# Reshaping a minibinder against a GyrI-like protein

A tryptophan sits on one of the target's helices, its broad aromatic ring surrounded by the nonpolar side chains of leucine, isoleucine and proline. The target is a GyrI-like domain-containing protein from Eubacteriales, and its partner here is a 68-residue helical minibinder.

Target sequence: MIQERFENITLAYQRSIGPYGQHNRHFMENFKQTLDREQLLDDQSVIFGIALDDPTRVAAEKLRYDLGLVLRRGQSTSLETRTLEDGLYAVFEVPHTEADILSFWKDLPVLTQGLPADWRRPIIERYAAPMIARHLCEMCVPLIRPL

Starting binder: DEDFEAALKAFDKKLAQMSDEFSPEKLKEIREIFEELLEFFKSQGLNPGGVNVYAALFAMLFFPDDDQ

The two are predicted to dock like this:
Amino acid sequence: MIQERFENITLAYQRSIGPYGQHNRHFMENFKQTLDREQLLDDQSVIFGIALDDPTRVAAEKLRYDLGLVLRRGQSTSLETRTLEDGLYAVFEVPHTEADILSFWKDLPVLTQGLPADWRRPIIERYAAPMIARHLCEMCVPLIRPL
Amino acid sequence: DEDFEAALKAFDKKLAQMSDEFSPEKLKEIREIFEELLEFFKSQGLNPGGVNVYAALFAMLFFPDDDQ
Repeated sequence: MIQERFENITLAYQRSIGPYGQHNRHFMENFKQTLDREQLLDDQSVIFGIALDDPTRVAAEKLRYDLGLVLRRGQSTSLETRTLEDGLYAVFEVPHTEADILSFWKDLPVLTQGLPADWRRPIIERYAAPMIARHLCEMCVPLIRPL
Repeated sequence: DEDFEAALKAFDKKLAQMSDEFSPEKLKEIREIFEELLEFFKSQGLNPGGVNVYAALFAMLFFPDDDQ
């Protein structure tokens, strides 16, 4: 685990609204096709996955999930953009397998023991092209900022 | 505690909607993880809202063995 500050991040994003499930795979595929058509995908691209709503409190047909490309200097896009709130994150490298991702969630209390985790903000899934090429993804746990 | 029981019941309803996507053994594993996380947040004095527990479900949908 490393601590990393996310600052000045602008996401070029698309939002899926509806039940979580198999359609989210098609959402990622379609998002990547859109980015490719705008020549925004390369071997340094970073995509964030952000689930915005609690499925235990929000009706399935209203659940929001964002896929966002982290825009680099000099990139422009016709996609809608939004800024990510600046903040500190605990970044966990996780093998990009079902078993290891489930183990991350199972071990989350132990992994964050002694960290000032901010449970009111979403955990960010980070899919950086160099890491995906190594069969790794990153789970970014937001931390409470000092005043 | 009523909020935690409601959250678990709502999650069980979501799992039932996903029964075609995962084996019964996998659904059981996911539910156990969610229940343990709810107990953890309860022990921290937190409400279940605002915790993004379903991210594990999304990560599974992007699983590289389906490499698409």

That tryptophan is the target's W105. Each candidate below makes substitutions in the working design, meaning the best binder so far, and is compared with it. All structures and outcomes are computed, with no experiment behind them.

## Y54T, A55S and F63L

According to the prediction, this candidate binds about as well as the starting design, which stays in place. On helix 3, threonine gives up Y54's broad contact with target residues 51–55 for a hydrogen bond to D54, while S55 bonds to the backbone of target D53. In the binder's tail, L63 reaches target Y65 and Y127. The gains and losses may cancel.

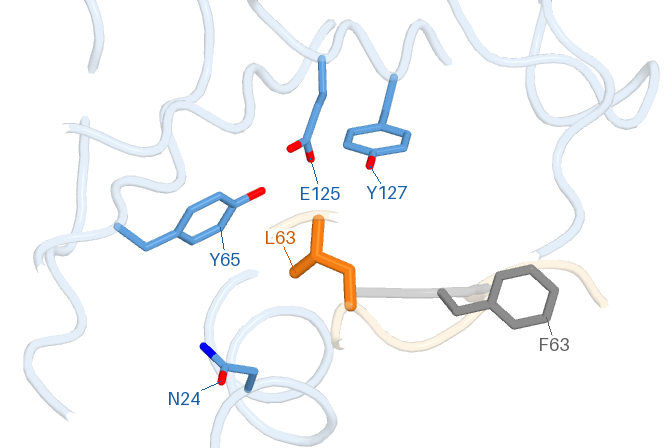
F63L near target N24, Y65, E125 and Y127, with the old binder overlaid on the new pose, the old side chain gray, the new one orange and target residues blue. Dashes in these pictures mark polar contacts in a single prediction; the text goes by what most predictions agree on, which may be fewer bonds.

## N52S

Carrying N52S, the binder is predicted to be no stronger or weaker, and the substitution is left behind. In the loop before helix 3, asparagine bonds to the backbone of target A51 and touches P122. Serine bonds to the backbone of target R121 instead, so either small polar residue seems able to find a partner.

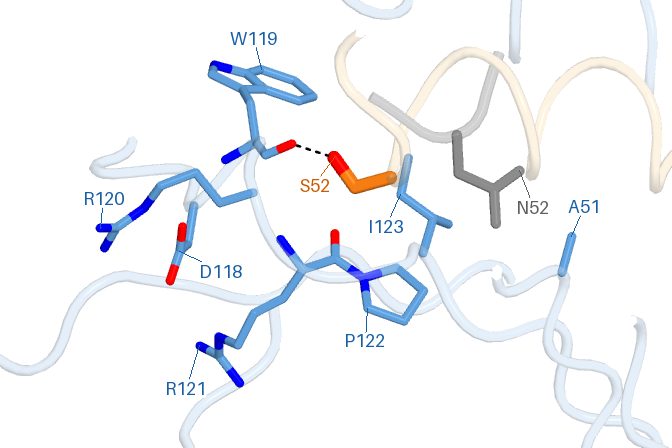
N52S beside target A51, W119, R121 and P122.

## K14Q and A56T

With this pair, engagement with the target is expected to intensify, and both are kept. On helix 1, K14 only rests against target P55 and A60, whereas glutamine hydrogen-bonds to the P55 backbone. On helix 3, threonine retains alanine's contact with target W105, adds I123 and E125, and bonds to the I123 backbone. Both satisfy exposed backbone groups, which may explain their joint gain.

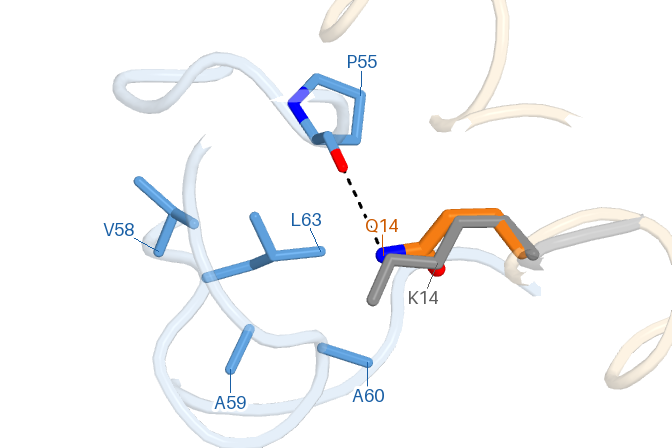
K14Q near target P55, V58 and A60.

## I33D, L37M and F63W

Following these substitutions, predicted binding is sharply reduced, and all are dropped. The candidate cannot be placed reliably on the target. Beforehand, helix 2 sets I33 against target L102, W105 and K106, and L37 against L108 and P109, while F63 meets target N24, Y65 and Y127. Charging a nonpolar contact with aspartate is a plausible culprit, though the other changes could contribute.

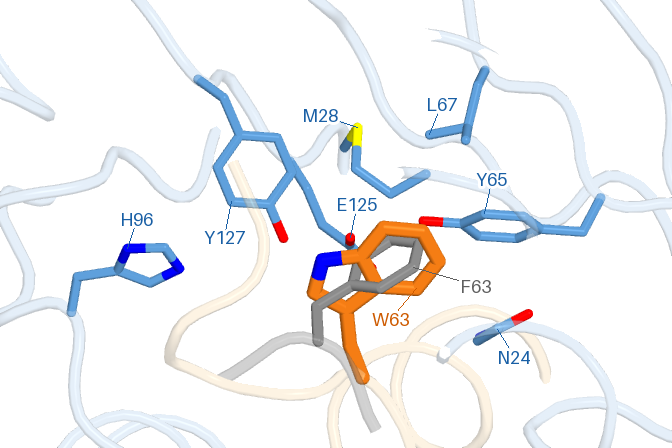
F63W with target N24, Y65 and Y127.

## F41M

Taken alone, F41M is predicted to bind less tightly, so phenylalanine stays. Both side chains reach from helix 2 to target W119, but a flexible methionine probably fits the tryptophan less well than a flat ring. Elsewhere, binder Q14 loses target P55, and binder F34 loses target T56.

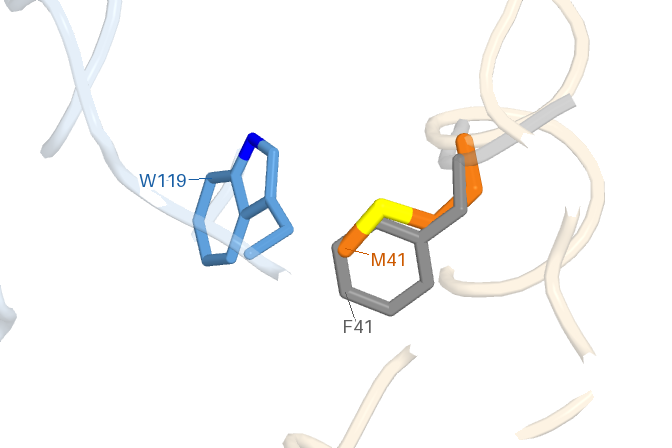
F41M beside target W119.

## G49E, G50Q and L57F

Checked in silico, this trio looks like an upgrade and enters the working design. In the loop after helix 2, G49's backbone bond to target R57 gives way to glutamate lying against that arginine. Position 50 stays marginal. On helix 3, F57 succeeds leucine against target W105, where a larger aromatic face could help, though its share is unknown.

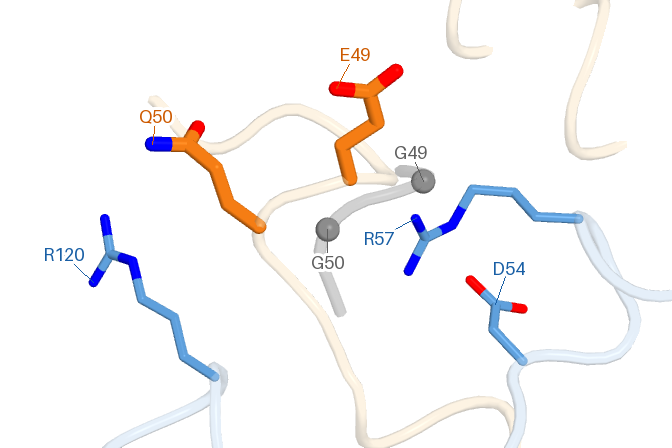
G49E and G50Q near target D54, R57 and R120.

## E29L

The prediction has E29L binding better than the working design, and it is retained. This helix 2 position only grazes target L102 before and after, so direct contact does not explain the gain. The effect may be indirect: binder E36 forms a salt bridge with target K106, and binder M18 and P64 reach target P19 and R25, respectively.

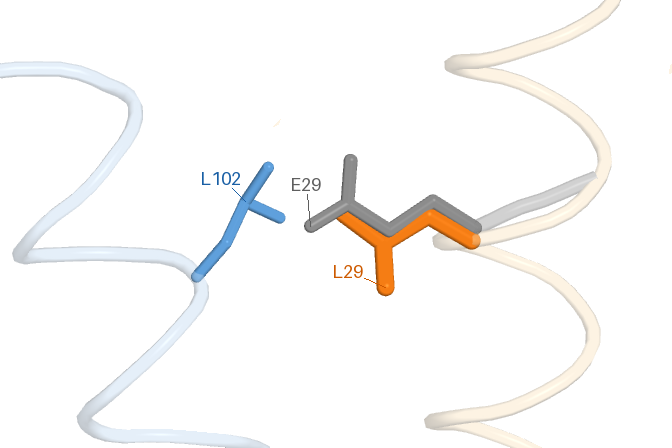
E29L next to target L102.

## Q14R, E49S and Q50G

With these substitutions, the binder is expected to be weaker, and they are set aside. R14 still touches target A60 but lacks glutamine's hydrogen bonds to the P55 and V58 backbones. In the loop, S49 gains a bond to target R57, and position 50 remains peripheral. Losing Q14's bonds may outweigh the serine's contribution.

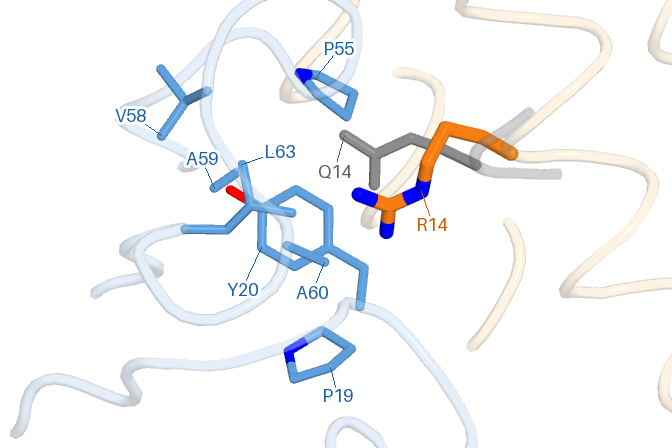
Q14R near target P55, V58 and A60.

## A7Q, M18R, F34G and M60V

This candidate's modelled engagement fades, so the working design stands. On helix 1, Q7 adds hydrogen bonds to target D54 and T56, while R18 trades methionine's contacts with P19 and Y20 for a bond to the Y20 backbone. G34 loses target T56, and glycine may loosen helix 2. On helix 3, the shorter V60 misses target W105 and M139. The new polar bonds apparently cannot repay the lost packing.

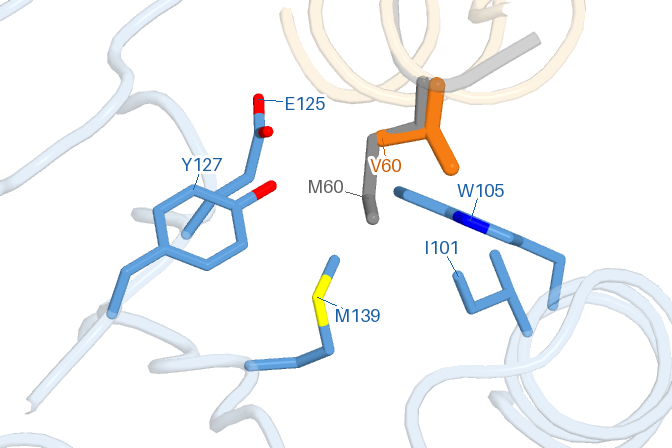
M60V among target I101, W105, E125 and M139.

## F11W, A55G, F62Q and F63N

After these substitutions, modelled binding is enhanced, and the set is carried forward. On helix 1, the larger W11 settles against target T56, which phenylalanine only brushes. G55 largely withdraws from target A51 and D53. In the tail, Q62 keeps target G21 but loses Y20, and N63 replaces a ring with no stable partner. The tryptophan may help, but its effect is not isolated.

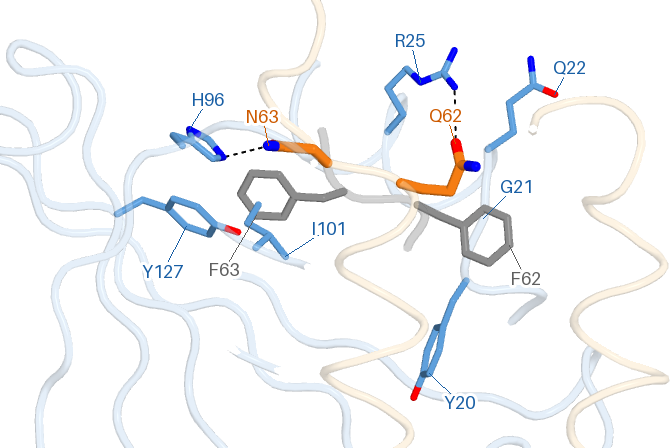
F62Q and F63N near target Y20, G21 and R25.

## Q14W, K26R, L46V and D66W

This combination is expected to bind far less tightly and is discarded. W14 forfeits glutamine's backbone bonds, and the shorter loop residue V46 nearly loses target W119. On helix 2, R26 preserves the salt bridge to target E98. In the tail, W66 exchanges a salt bridge with target R25 for contacts with M28, L67 and Y127. That added bulk seems a poor trade for established anchors.

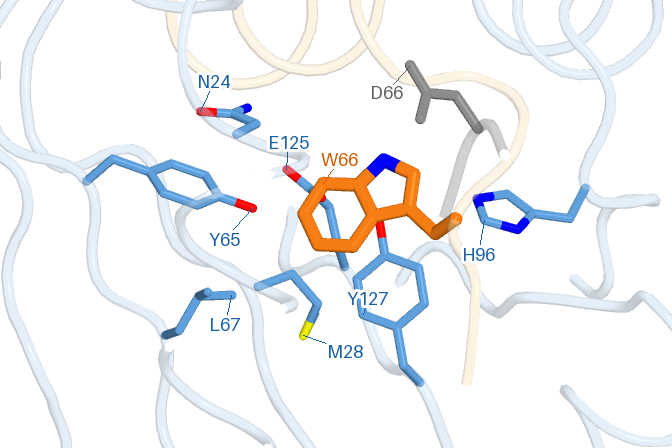
D66W near target M28, L67 and Y127.

## I33L, Y54R and Q68L

In silico, these look like a major downgrade, and none is kept. L33 still meets target W105 and K106 but misses L102. R54 turns tyrosine's contact with target D54 into a salt bridge and also bonds to T56, while the previously free terminal position reaches target I132. Binder W11 and E36 lose their contacts with target T56 and K106. Even an attractive new charge pair does not ensure a better interface.

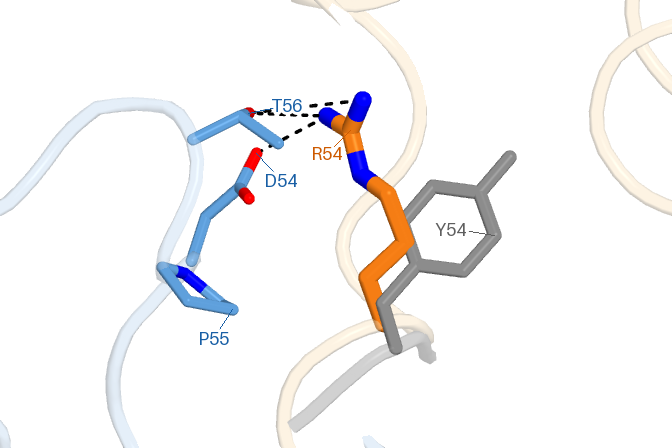
Y54R beside target D54, P55 and T56.

## F22W and L46A

The pair is predicted to bind worse than the working design and goes no further. Position 22, in the loop after helix 1, has no lasting target contact with either ring. Trimming L46 to alanine removes its contact with target W119, the more obvious explanation, although W22 could disturb the binder's own fold.

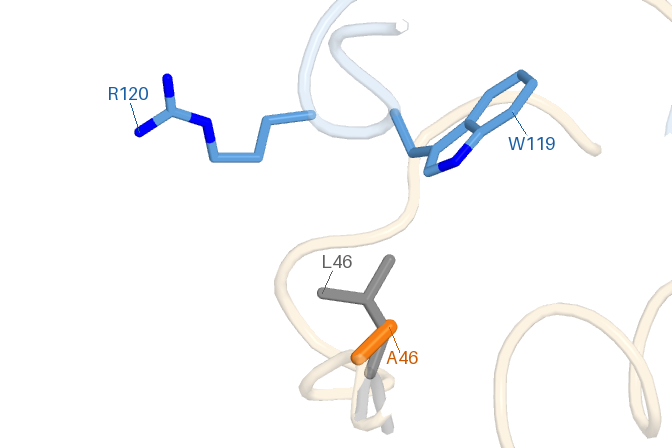
L46A near target W119 and R120.

## V51I, Y54F and F58M

Carrying these changes, the binder is predicted to be stronger, and it becomes the working design. Each keeps its partners: loop residue I51 bonds through its backbone to target R57, while on helix 3 F54 meets target D54 and M58 meets Y20 and P55. The gain may come from a subtly better fit, since binder A7, W11 and N52 add contacts with target T56, P55 and L52, respectively.

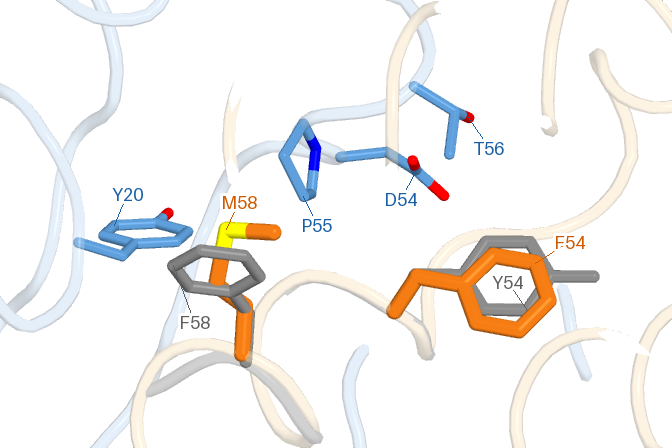
Y54F and F58M near target Y20, D54, P55 and T56.

## F40Y and N63F

Predicted engagement remains steady, so the working design is unchanged. On helix 2, Y40 keeps phenylalanine's contact with target P109 but loses W119. In the tail, F63 lies against target T97, E98 and I101, where asparagine makes only glancing contact. The effects may offset each other, or both may be small.

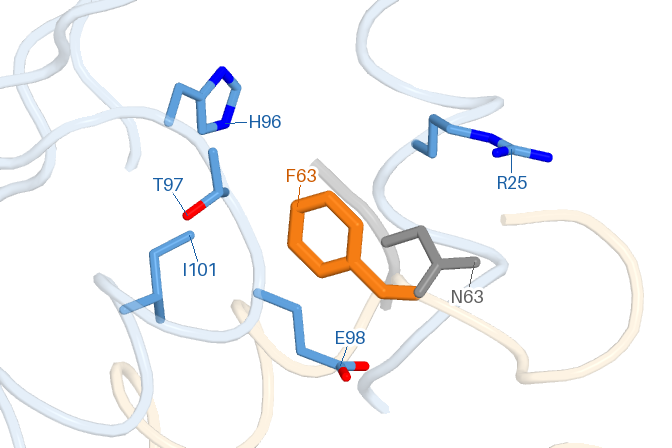
N63F near target T97, E98 and I101.

## A7Q, I33D, L46M and N52L

Following these substitutions, computed binding drops steeply, and they are abandoned. Q7 adds a bond to target T56, and M46 keeps W119. Leucine at binder position 52 packs against more of the target but cannot make asparagine's side-chain bonds to the backbones of target L52 and D54. D33 retains only target K106, losing L102 and W105. I33D has now appeared twice in a steep decline, though never alone.

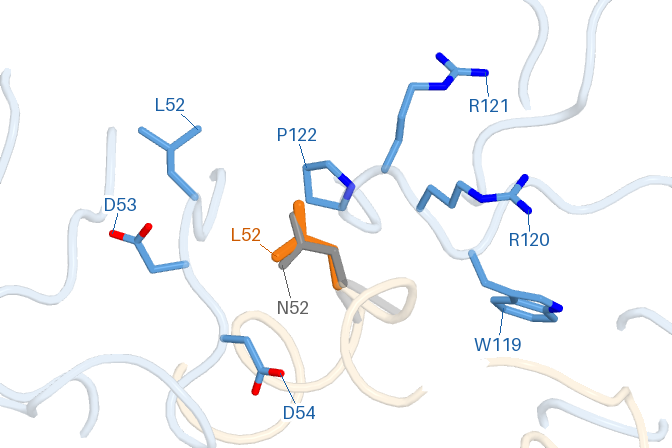
N52L among target L52, D53, D54, R120 and R121.

## I33K

On its own, I33K is predicted to bind less tightly, so isoleucine remains. Lysine touches target K106 but leaves L102 and W105, and it puts like charges close together. Aspartate and leucine also miss target L102 in their candidates, suggesting that this spot on helix 2 depends on isoleucine's branched shape as well as its nonpolar character.

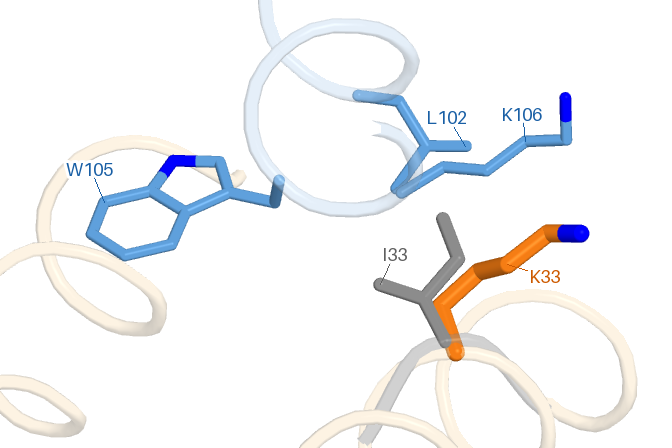
I33K beside target L102, W105 and K106.

## E2A, F4Y and N63F

The computed comparison looks like a wash, and the working design stays. Positions 2 and 4, at the start of helix 1, have no persistent target contact before or after. F63 again gains contact with target E98 and I101, and again the candidate is no better, suggesting that this tail contact adds little.

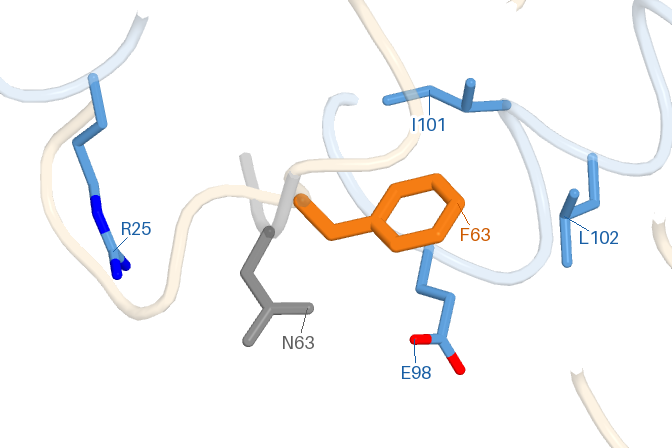
N63F near target R25, E98 and I101.

## The resulting design

The best design overall is the candidate that adds V51I, Y54F and F58M. It also inherits F11W, K14Q, E29L, G49E, G50Q, A55G, A56T, L57F, F62Q and F63N. It is predicted to bind far better than the start, with a confidently modelled interface.

Final binder: DEDFEAALKAWDKQLAQMSDEFSPEKLKLIREIFEELLEFFKSQGLNPEQINVFGTFMAMLQNPDDDQ

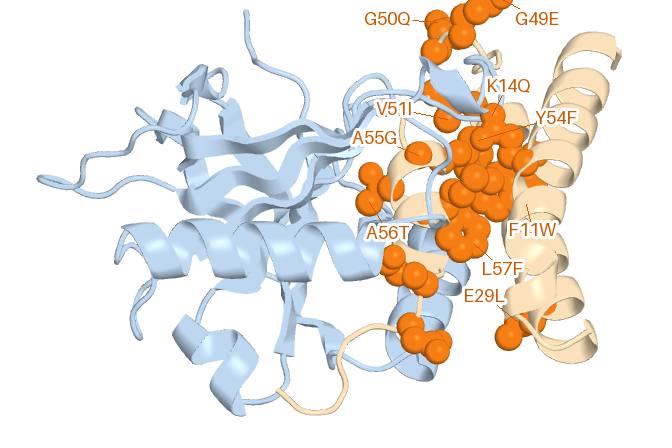
The whole final complex, with the target pale blue, the binder pale orange and side chains that differ from the start as orange spheres.

## What this target wants

The predictions favor nonpolar cover for the target's W105 helix and nearby W119. Binder I33 spans target L102, W105 and K106, with L37, V53 and F57 extending the patch. Target W119 is met by binder F40, F41 and L46. Isoleucine at 33 and phenylalanine at 41 have the clearest support, since replacing either alone weakens predicted binding.

They also favor neutral polar side chains that reach target backbone: Q14 to P55 and V58, T56 to I123, and asparagine or serine at 52. Around target Y20 and residues 54–56, the preferred design places the large, uncharged W11, F54 and M58. Support for these three, and for Q14 and T56, comes from combined substitutions.

At the edges, binder K26 and E36 pair with target E98 and K106. Leucine is favored over glutamate at 29 despite little direct contact, while extra contact at 63 brings no evident benefit.

The predictions argue against charge at 33 and, less directly, against arginine or tryptophan at 14 and smaller side chains at 34, 46 or 60. Above all, they favor keeping the nonpolar patch and backbone bonds intact over trading them for new contacts at the rim.